# Exploring a minibinder against a plasmid mobilization protein

A lone cysteine sits among the leucines and valines of a largely helical surface on a Lachnospiraceae plasmid mobilization protein. That surface was the target for a 76-residue minibinder.

Target sequence: MRPEDTSILINISSADKAKIKERMKNAGTKNMSAYIRKQAIDGYIVVLDLSDVREVLKLLGELCSNVRLYLKKADMLGTASREDMEKILEKQSELLNEMRKITNRLAEIY

Starting binder: SNRARDALDALQALRDAMKRAVEDGDTSGLDDRLDDFKDAVERAVEDPDVPDEVLAIIAAFGALLEKLVKALQRQQ

All structures and binding outcomes here were computed, not measured.

The binder's first helix lay along target Leu57, Cys64 and Arg68, while its third reached from target Met85 past Met99 to Leu48. Each mutant carried several binder replacements and was compared with the parent sequence, the best design up to that point.

## Arg15His/Val22Ala

With Arg15His/Val22Ala, predicted affinity fell sharply. In the first helix, Arg15 had hydrogen-bonded to the backbone of target Leu57, and Val22 had rested against target Leu50, Val53 and Arg54. The mutant could not be placed confidently, perhaps because both shorter side chains fell short of their partners.

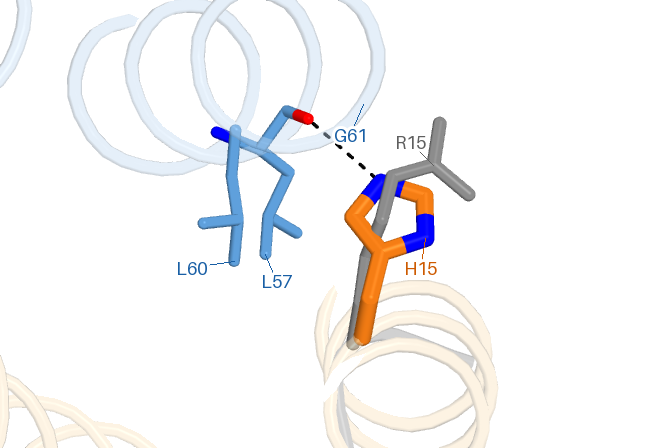
Arg15His beside target Leu57, Leu60 and Gly61, with the old side chain gray, the new one orange and target residues blue. Dashes in these pictures mark polar contacts in a single prediction; some don't hold up in repeat predictions, and the text doesn't count them.

## Met18Gln/Glu53Arg/Leu65Asp

Met18Gln/Glu53Arg/Leu65Asp was far less likely to bind, by the model. The original residues had touched target Leu57, Met85 and Met99, respectively. No reliable pose emerged, and putting polar groups in place of two hydrophobic contacts may explain why.

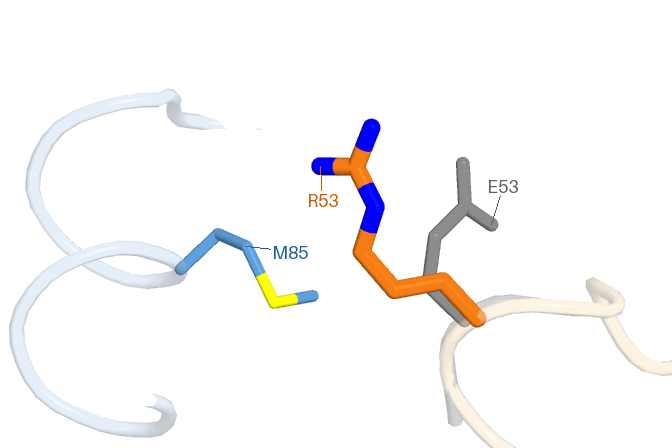
Glu53Arg near target Met85, with the mutant overlaid on the parent's pose.

## Met18Tyr/Val22Trp/Pro51Phe

The modelled interface deteriorated badly with Met18Tyr/Val22Trp/Pro51Phe. Aromatic rings replaced two first-helix contacts and a loop proline that had touched target Leu71. Crowding is plausible, but the complex was too uncertain to show it.

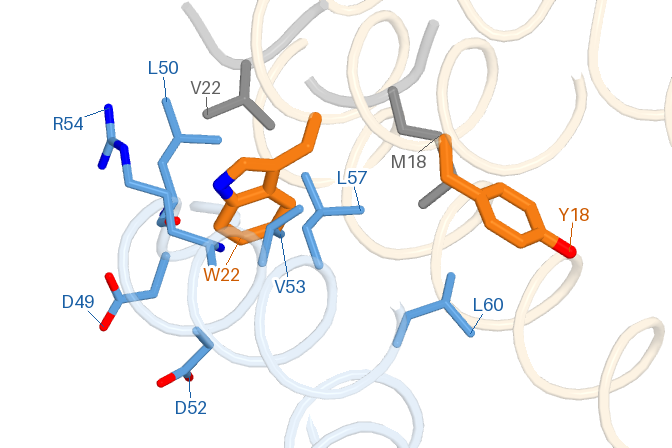
Val22Trp and Met18Tyr overlaid on the parent's pose, near target Leu50, Val53, Arg54 and Leu57.

## Glu23Asp/Phe61Asn

Glu23Asp/Phe61Asn raised predicted affinity greatly and became the parent sequence. Glu23 had lacked a steady partner, whereas Asp23 formed a salt bridge with target Arg54, which also gained a hydrogen bond to the backbone of binder Val22.

In the third helix, Phe61 had covered target Leu63, Gln92, Leu95, Leu96 and Met99. Asn61 instead touched Leu60 and Leu63 and hydrogen-bonded to Gln92, while binder Leu64 and Leu65 picked up target Leu96 and Leu60. A small amide may satisfy the glutamine and let neighbors settle, though either replacement could have driven the gain.

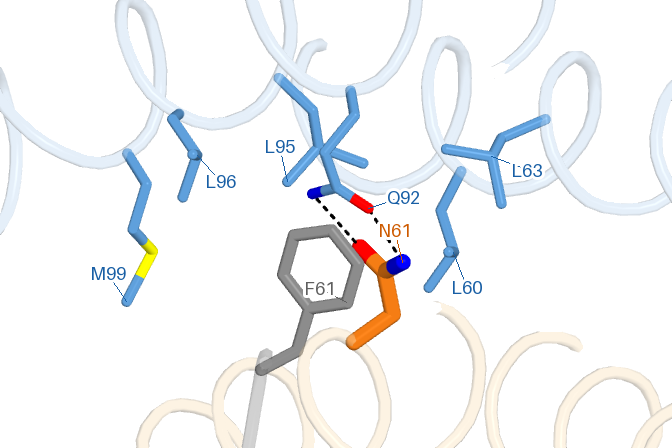
Phe61Asn among target Leu60, Leu63, Gln92, Leu95, Leu96 and Met99.

## Gln12Leu/Leu68His

Predicted affinity dropped steeply for Gln12Leu/Leu68His. Leu12 added packing against target Cys64, but His68 kept only Met99 and Ile102 of the target residues around Leu68, losing Val53 and Val56. A polar ring probably suited that greasy patch poorly.

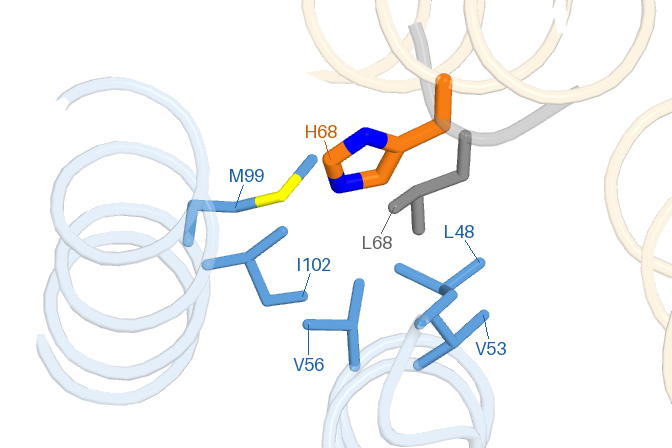
Leu68His beside target Val53, Val56, Met99 and Ile102.

## Gln12Glu/Met18Val

Gln12Glu/Met18Val left predicted affinity about level. Glu12 reached target Cys64 and paired with Arg68, both of which glutamine had only grazed, and Val18 still touched target Leu57. Losing the hydrogen bond from binder Val22 may have offset any benefit.

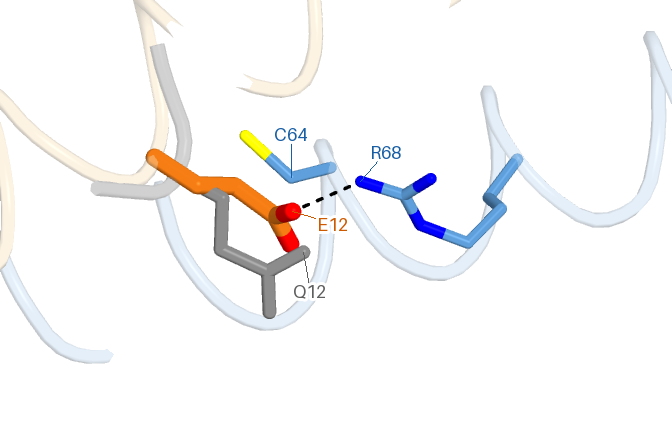
Gln12Glu next to target Cys64 and Arg68.

## Ala4Asn/Glu53Lys/Asn61Asp

By the model, Ala4Asn/Glu53Lys/Asn61Asp was about as likely to bind as its parent. Asn4 leaned on target Leu71, and Lys53 added target Leu89 to its Met85 contact. Asp61 preserved the hydrogen bond to target Gln92, suggesting that either small polar residue could serve there.

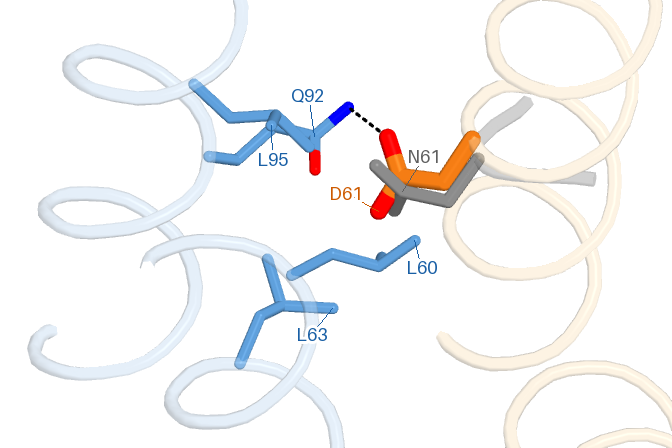
Asn61Asp with target Leu60, Leu63, Gln92 and Leu95.

## Ala4Leu/Asn61Phe

With Ala4Leu/Asn61Phe, predicted affinity decreased. Leu4 reached target Leu71 and Phe61 recovered its broad hydrophobic footprint, but the hydrogen bond to target Gln92 disappeared. Asp23 was still present, hinting that asparagine had contributed to the earlier gain.

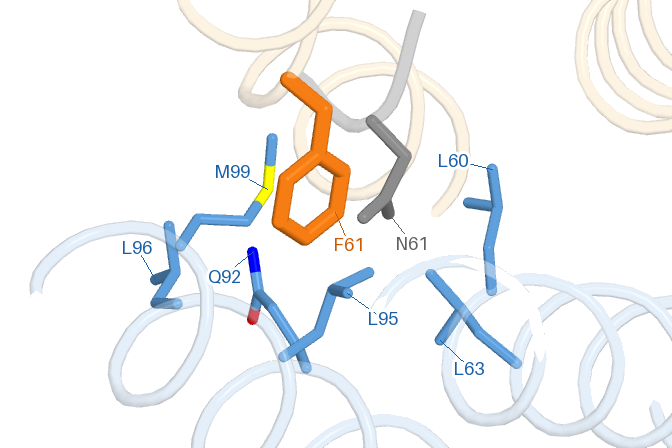
Asn61Phe against target Leu63, Gln92, Leu95, Leu96 and Met99.

## Arg15Glu/Arg74Leu

The modelled interface deteriorated with Arg15Glu/Arg74Leu. Leu74 found a new contact at target Val46, but Glu15 lost target Leu60 and the hydrogen bond to Leu57. Unlike arginine, a carboxylate cannot donate to a backbone carbonyl.

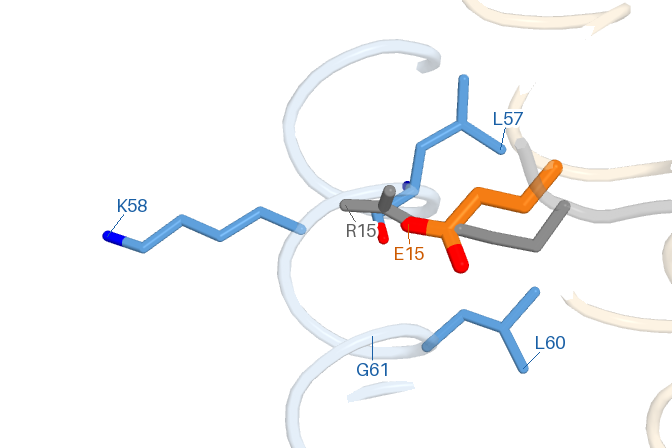
Arg15Glu near target Leu57, Lys58, Leu60 and Gly61.

## Leu11Thr/Ala71Phe/Gln75Glu

Leu11Thr/Ala71Phe/Gln75Glu lowered predicted affinity considerably. Thr11 kept target Cys64 and added Leu60, while Phe71, like alanine, touched just target Leu48. At the third helix's end, Glu75 gave up glutamine's packing and its hydrogen bond to the target Leu48 backbone, possibly loosening that end.

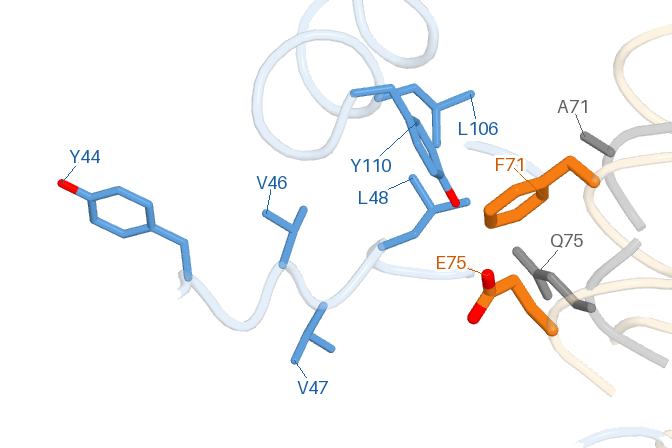
Gln75Glu and Ala71Phe near target Val46, Leu48, Leu106 and Tyr110.

## Glu53Arg/Asn61Phe

The model rated Glu53Arg/Asn61Phe much less likely to bind. Arg53 still touched target Met85, so its contacts explained little. Phe61 again traded the hydrogen bond to target Gln92 for packing, and binder Leu64 and Leu65 lost target Leu96 and Leu60.

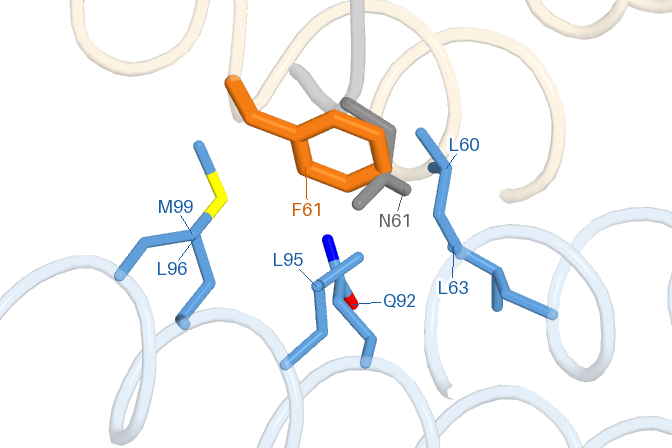
Asn61Phe amid target Leu60, Leu63, Gln92 and Met99.

## Asp9Glu/Leu11Met

Predicted affinity fell with Asp9Glu/Leu11Met. Met11 added target Leu60 to its Cys64 contact, but Glu9 lost the salt bridge to target Arg68. The charge was unchanged, so side-chain length may have mattered.

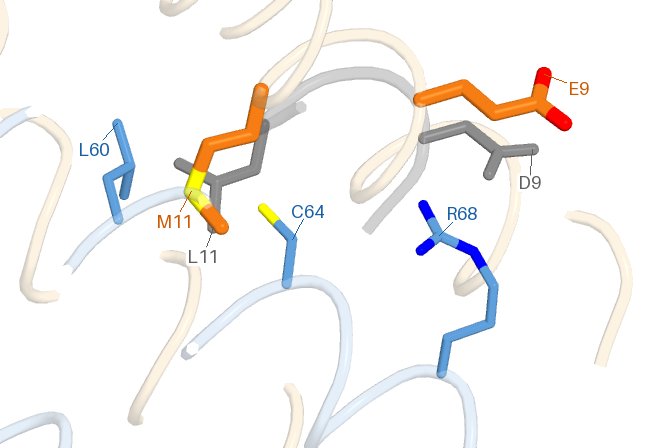
Leu11Met and Asp9Glu beside target Leu60, Cys64 and Arg68.

## Arg15Ser/Asn61Phe/Leu64Val

Arg15Ser/Asn61Phe/Leu64Val brought a large decrease in predicted affinity. Ser15 hardly reached target Leu57 and Leu60, and Val64 kept target Met99 but lost Leu96. With Phe61 back, the hydrogen bonds from both positions 15 and 61 were gone, a plausible cause.

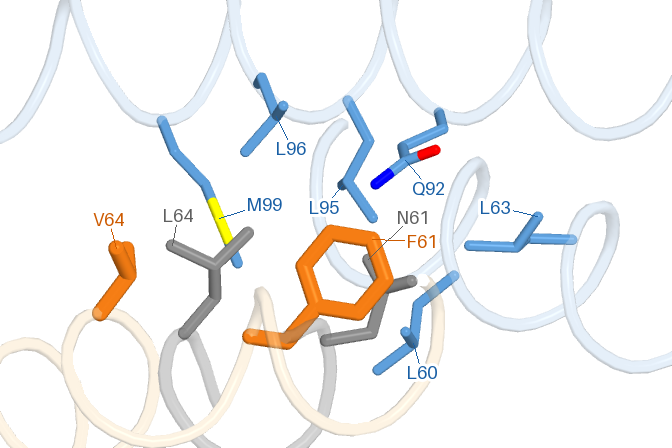
Asn61Phe and Leu64Val near target Gln92, Leu95, Leu96 and Met99.

## Arg15Tyr/Leu68Ile

For Arg15Tyr/Leu68Ile, the modelled interface deteriorated markedly. Tyr15 retained the packing on target Leu57 and Leu60 without the backbone hydrogen bond, and Ile68 lost target Val56. Similar bulk was apparently not enough at one or both positions.

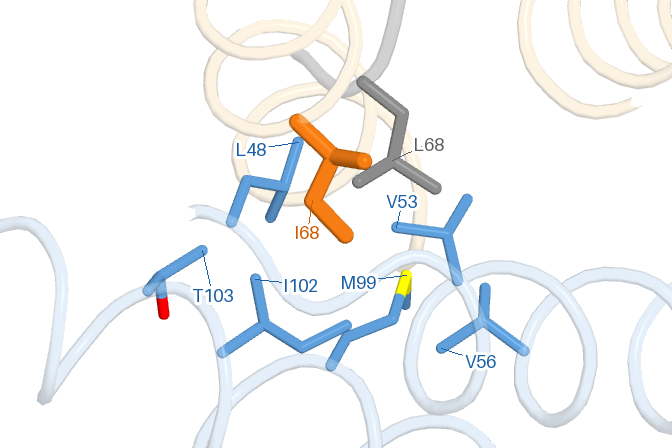
Leu68Ile among target Val53, Val56, Met99 and Ile102.

## Ser1His/Asp23Gln

Ser1His/Asp23Gln sent predicted affinity far down. The terminal serine had only brushed target Asp75, and histidine found no lasting partner. Neutral Gln23 lost the salt bridge to target Arg54, and the hydrogen bond from binder Val22 went too, making position 23 the likelier cause.

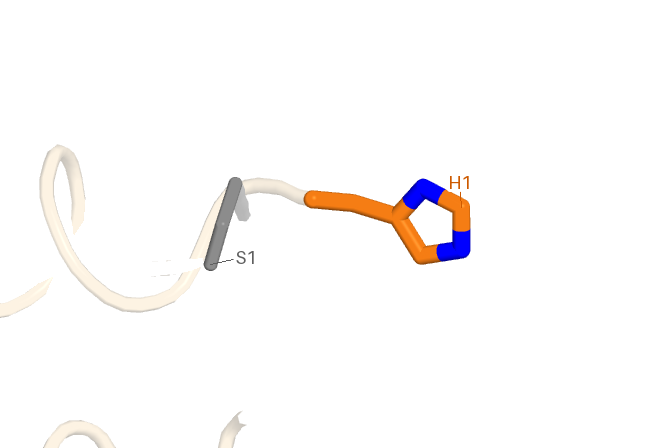
Ser1His, with no target residue close enough to draw.

## Pro51Asp/Ala60Thr/Leu64Val

The modelled interface improved with Pro51Asp/Ala60Thr/Leu64Val, which became the parent sequence. In the loop, where proline no longer had a stable contact, Asp51 hydrogen-bonded to target Tyr70. Thr60 just grazed target Gln92, and Val64 exchanged target Leu96 for Leu95 while keeping Met99. Pairing with the tyrosine hydroxyl is an appealing explanation, but that replacement was never tested alone.

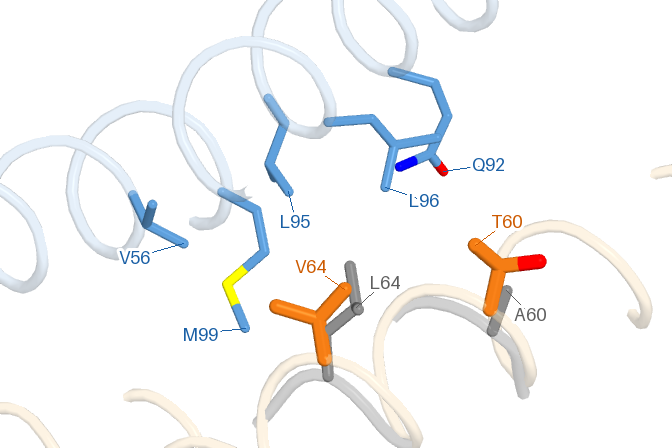
Leu64Val and Ala60Thr near target Gln92, Leu95, Leu96 and Met99.

## Arg15Ala/Glu53Val

Arg15Ala/Glu53Val was less likely to bind, by the model. Ala15 was too short to hold target Leu57 and Leu60. Val53 still touched target Met85 but could not make the salt bridge to Arg82 that Glu53 formed in this parent. Either loss could have counted.

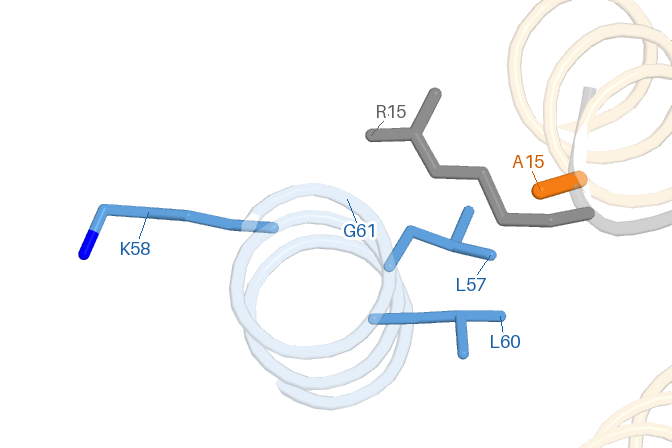
Arg15Ala facing target Leu57, Lys58, Leu60 and Gly61.

## Val22Thr/Leu68Asp

Predicted affinity plunged with Val22Thr/Leu68Asp. Val22 had packed against target Leu50 and Arg54, and Leu68 against target Val53, Met99 and Ile102. No dependable pose remained, perhaps because burying a carboxylate among hydrophobic residues is costly.

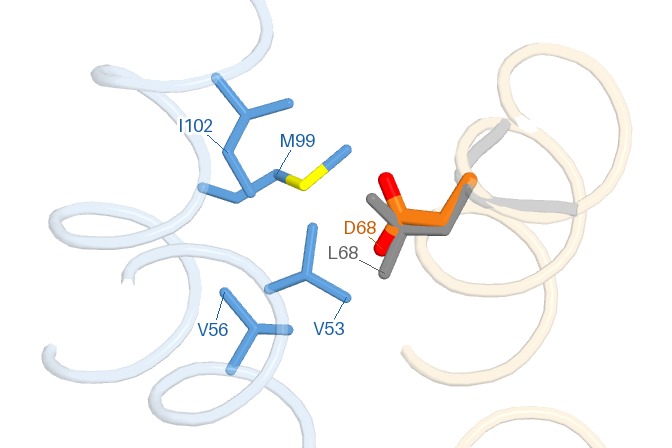
Leu68Asp overlaid on the parent's pose, among target Val53, Val56, Met99 and Ile102.

## What this target wants from a binder

The best design carried Glu23Asp/Pro51Asp/Ala60Thr/Phe61Asn/Leu64Val. Its modelled interface was confident, and its predicted affinity was far above that of the starting binder.

Final binder: SNRARDALDALQALRDAMKRAVDDGDTSGLDDRLDDFKDAVERAVEDPDVDDEVLAIIATNGAVLEKLVKALQRQQ

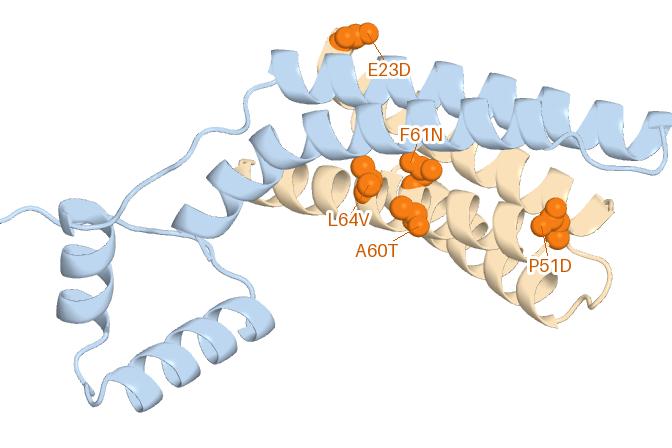
The final complex, with the target pale blue, the binder pale orange and side chains that differ from the start as orange spheres.

Because replacements always came in groups, preferences at single positions are inferences. Along the first helix, the predictions favor Asp9 and Asp23 opposite target Arg68 and Arg54, a compact hydrophobic Val22, and Arg15 donating to the target Leu57 backbone. Every mutant that replaced Arg15 fared worse.

In the loop and third helix, they favor Asp51 near target Tyr70, a small polar residue at 61 for target Gln92, leucine at 68 in the hydrophobic patch, and Gln75 against the target Leu48 backbone. Binder Leu8, Val54, Ile57 and Leu72 supplied further packing, though they were never varied.

The predictions argue against phenylalanine at 61, polar residues at 68, and giving up a hydrogen bond or salt bridge for extra packing. Even on this leucine-rich surface, they favor a hydrophobic core held in place by well-matched polar side chains.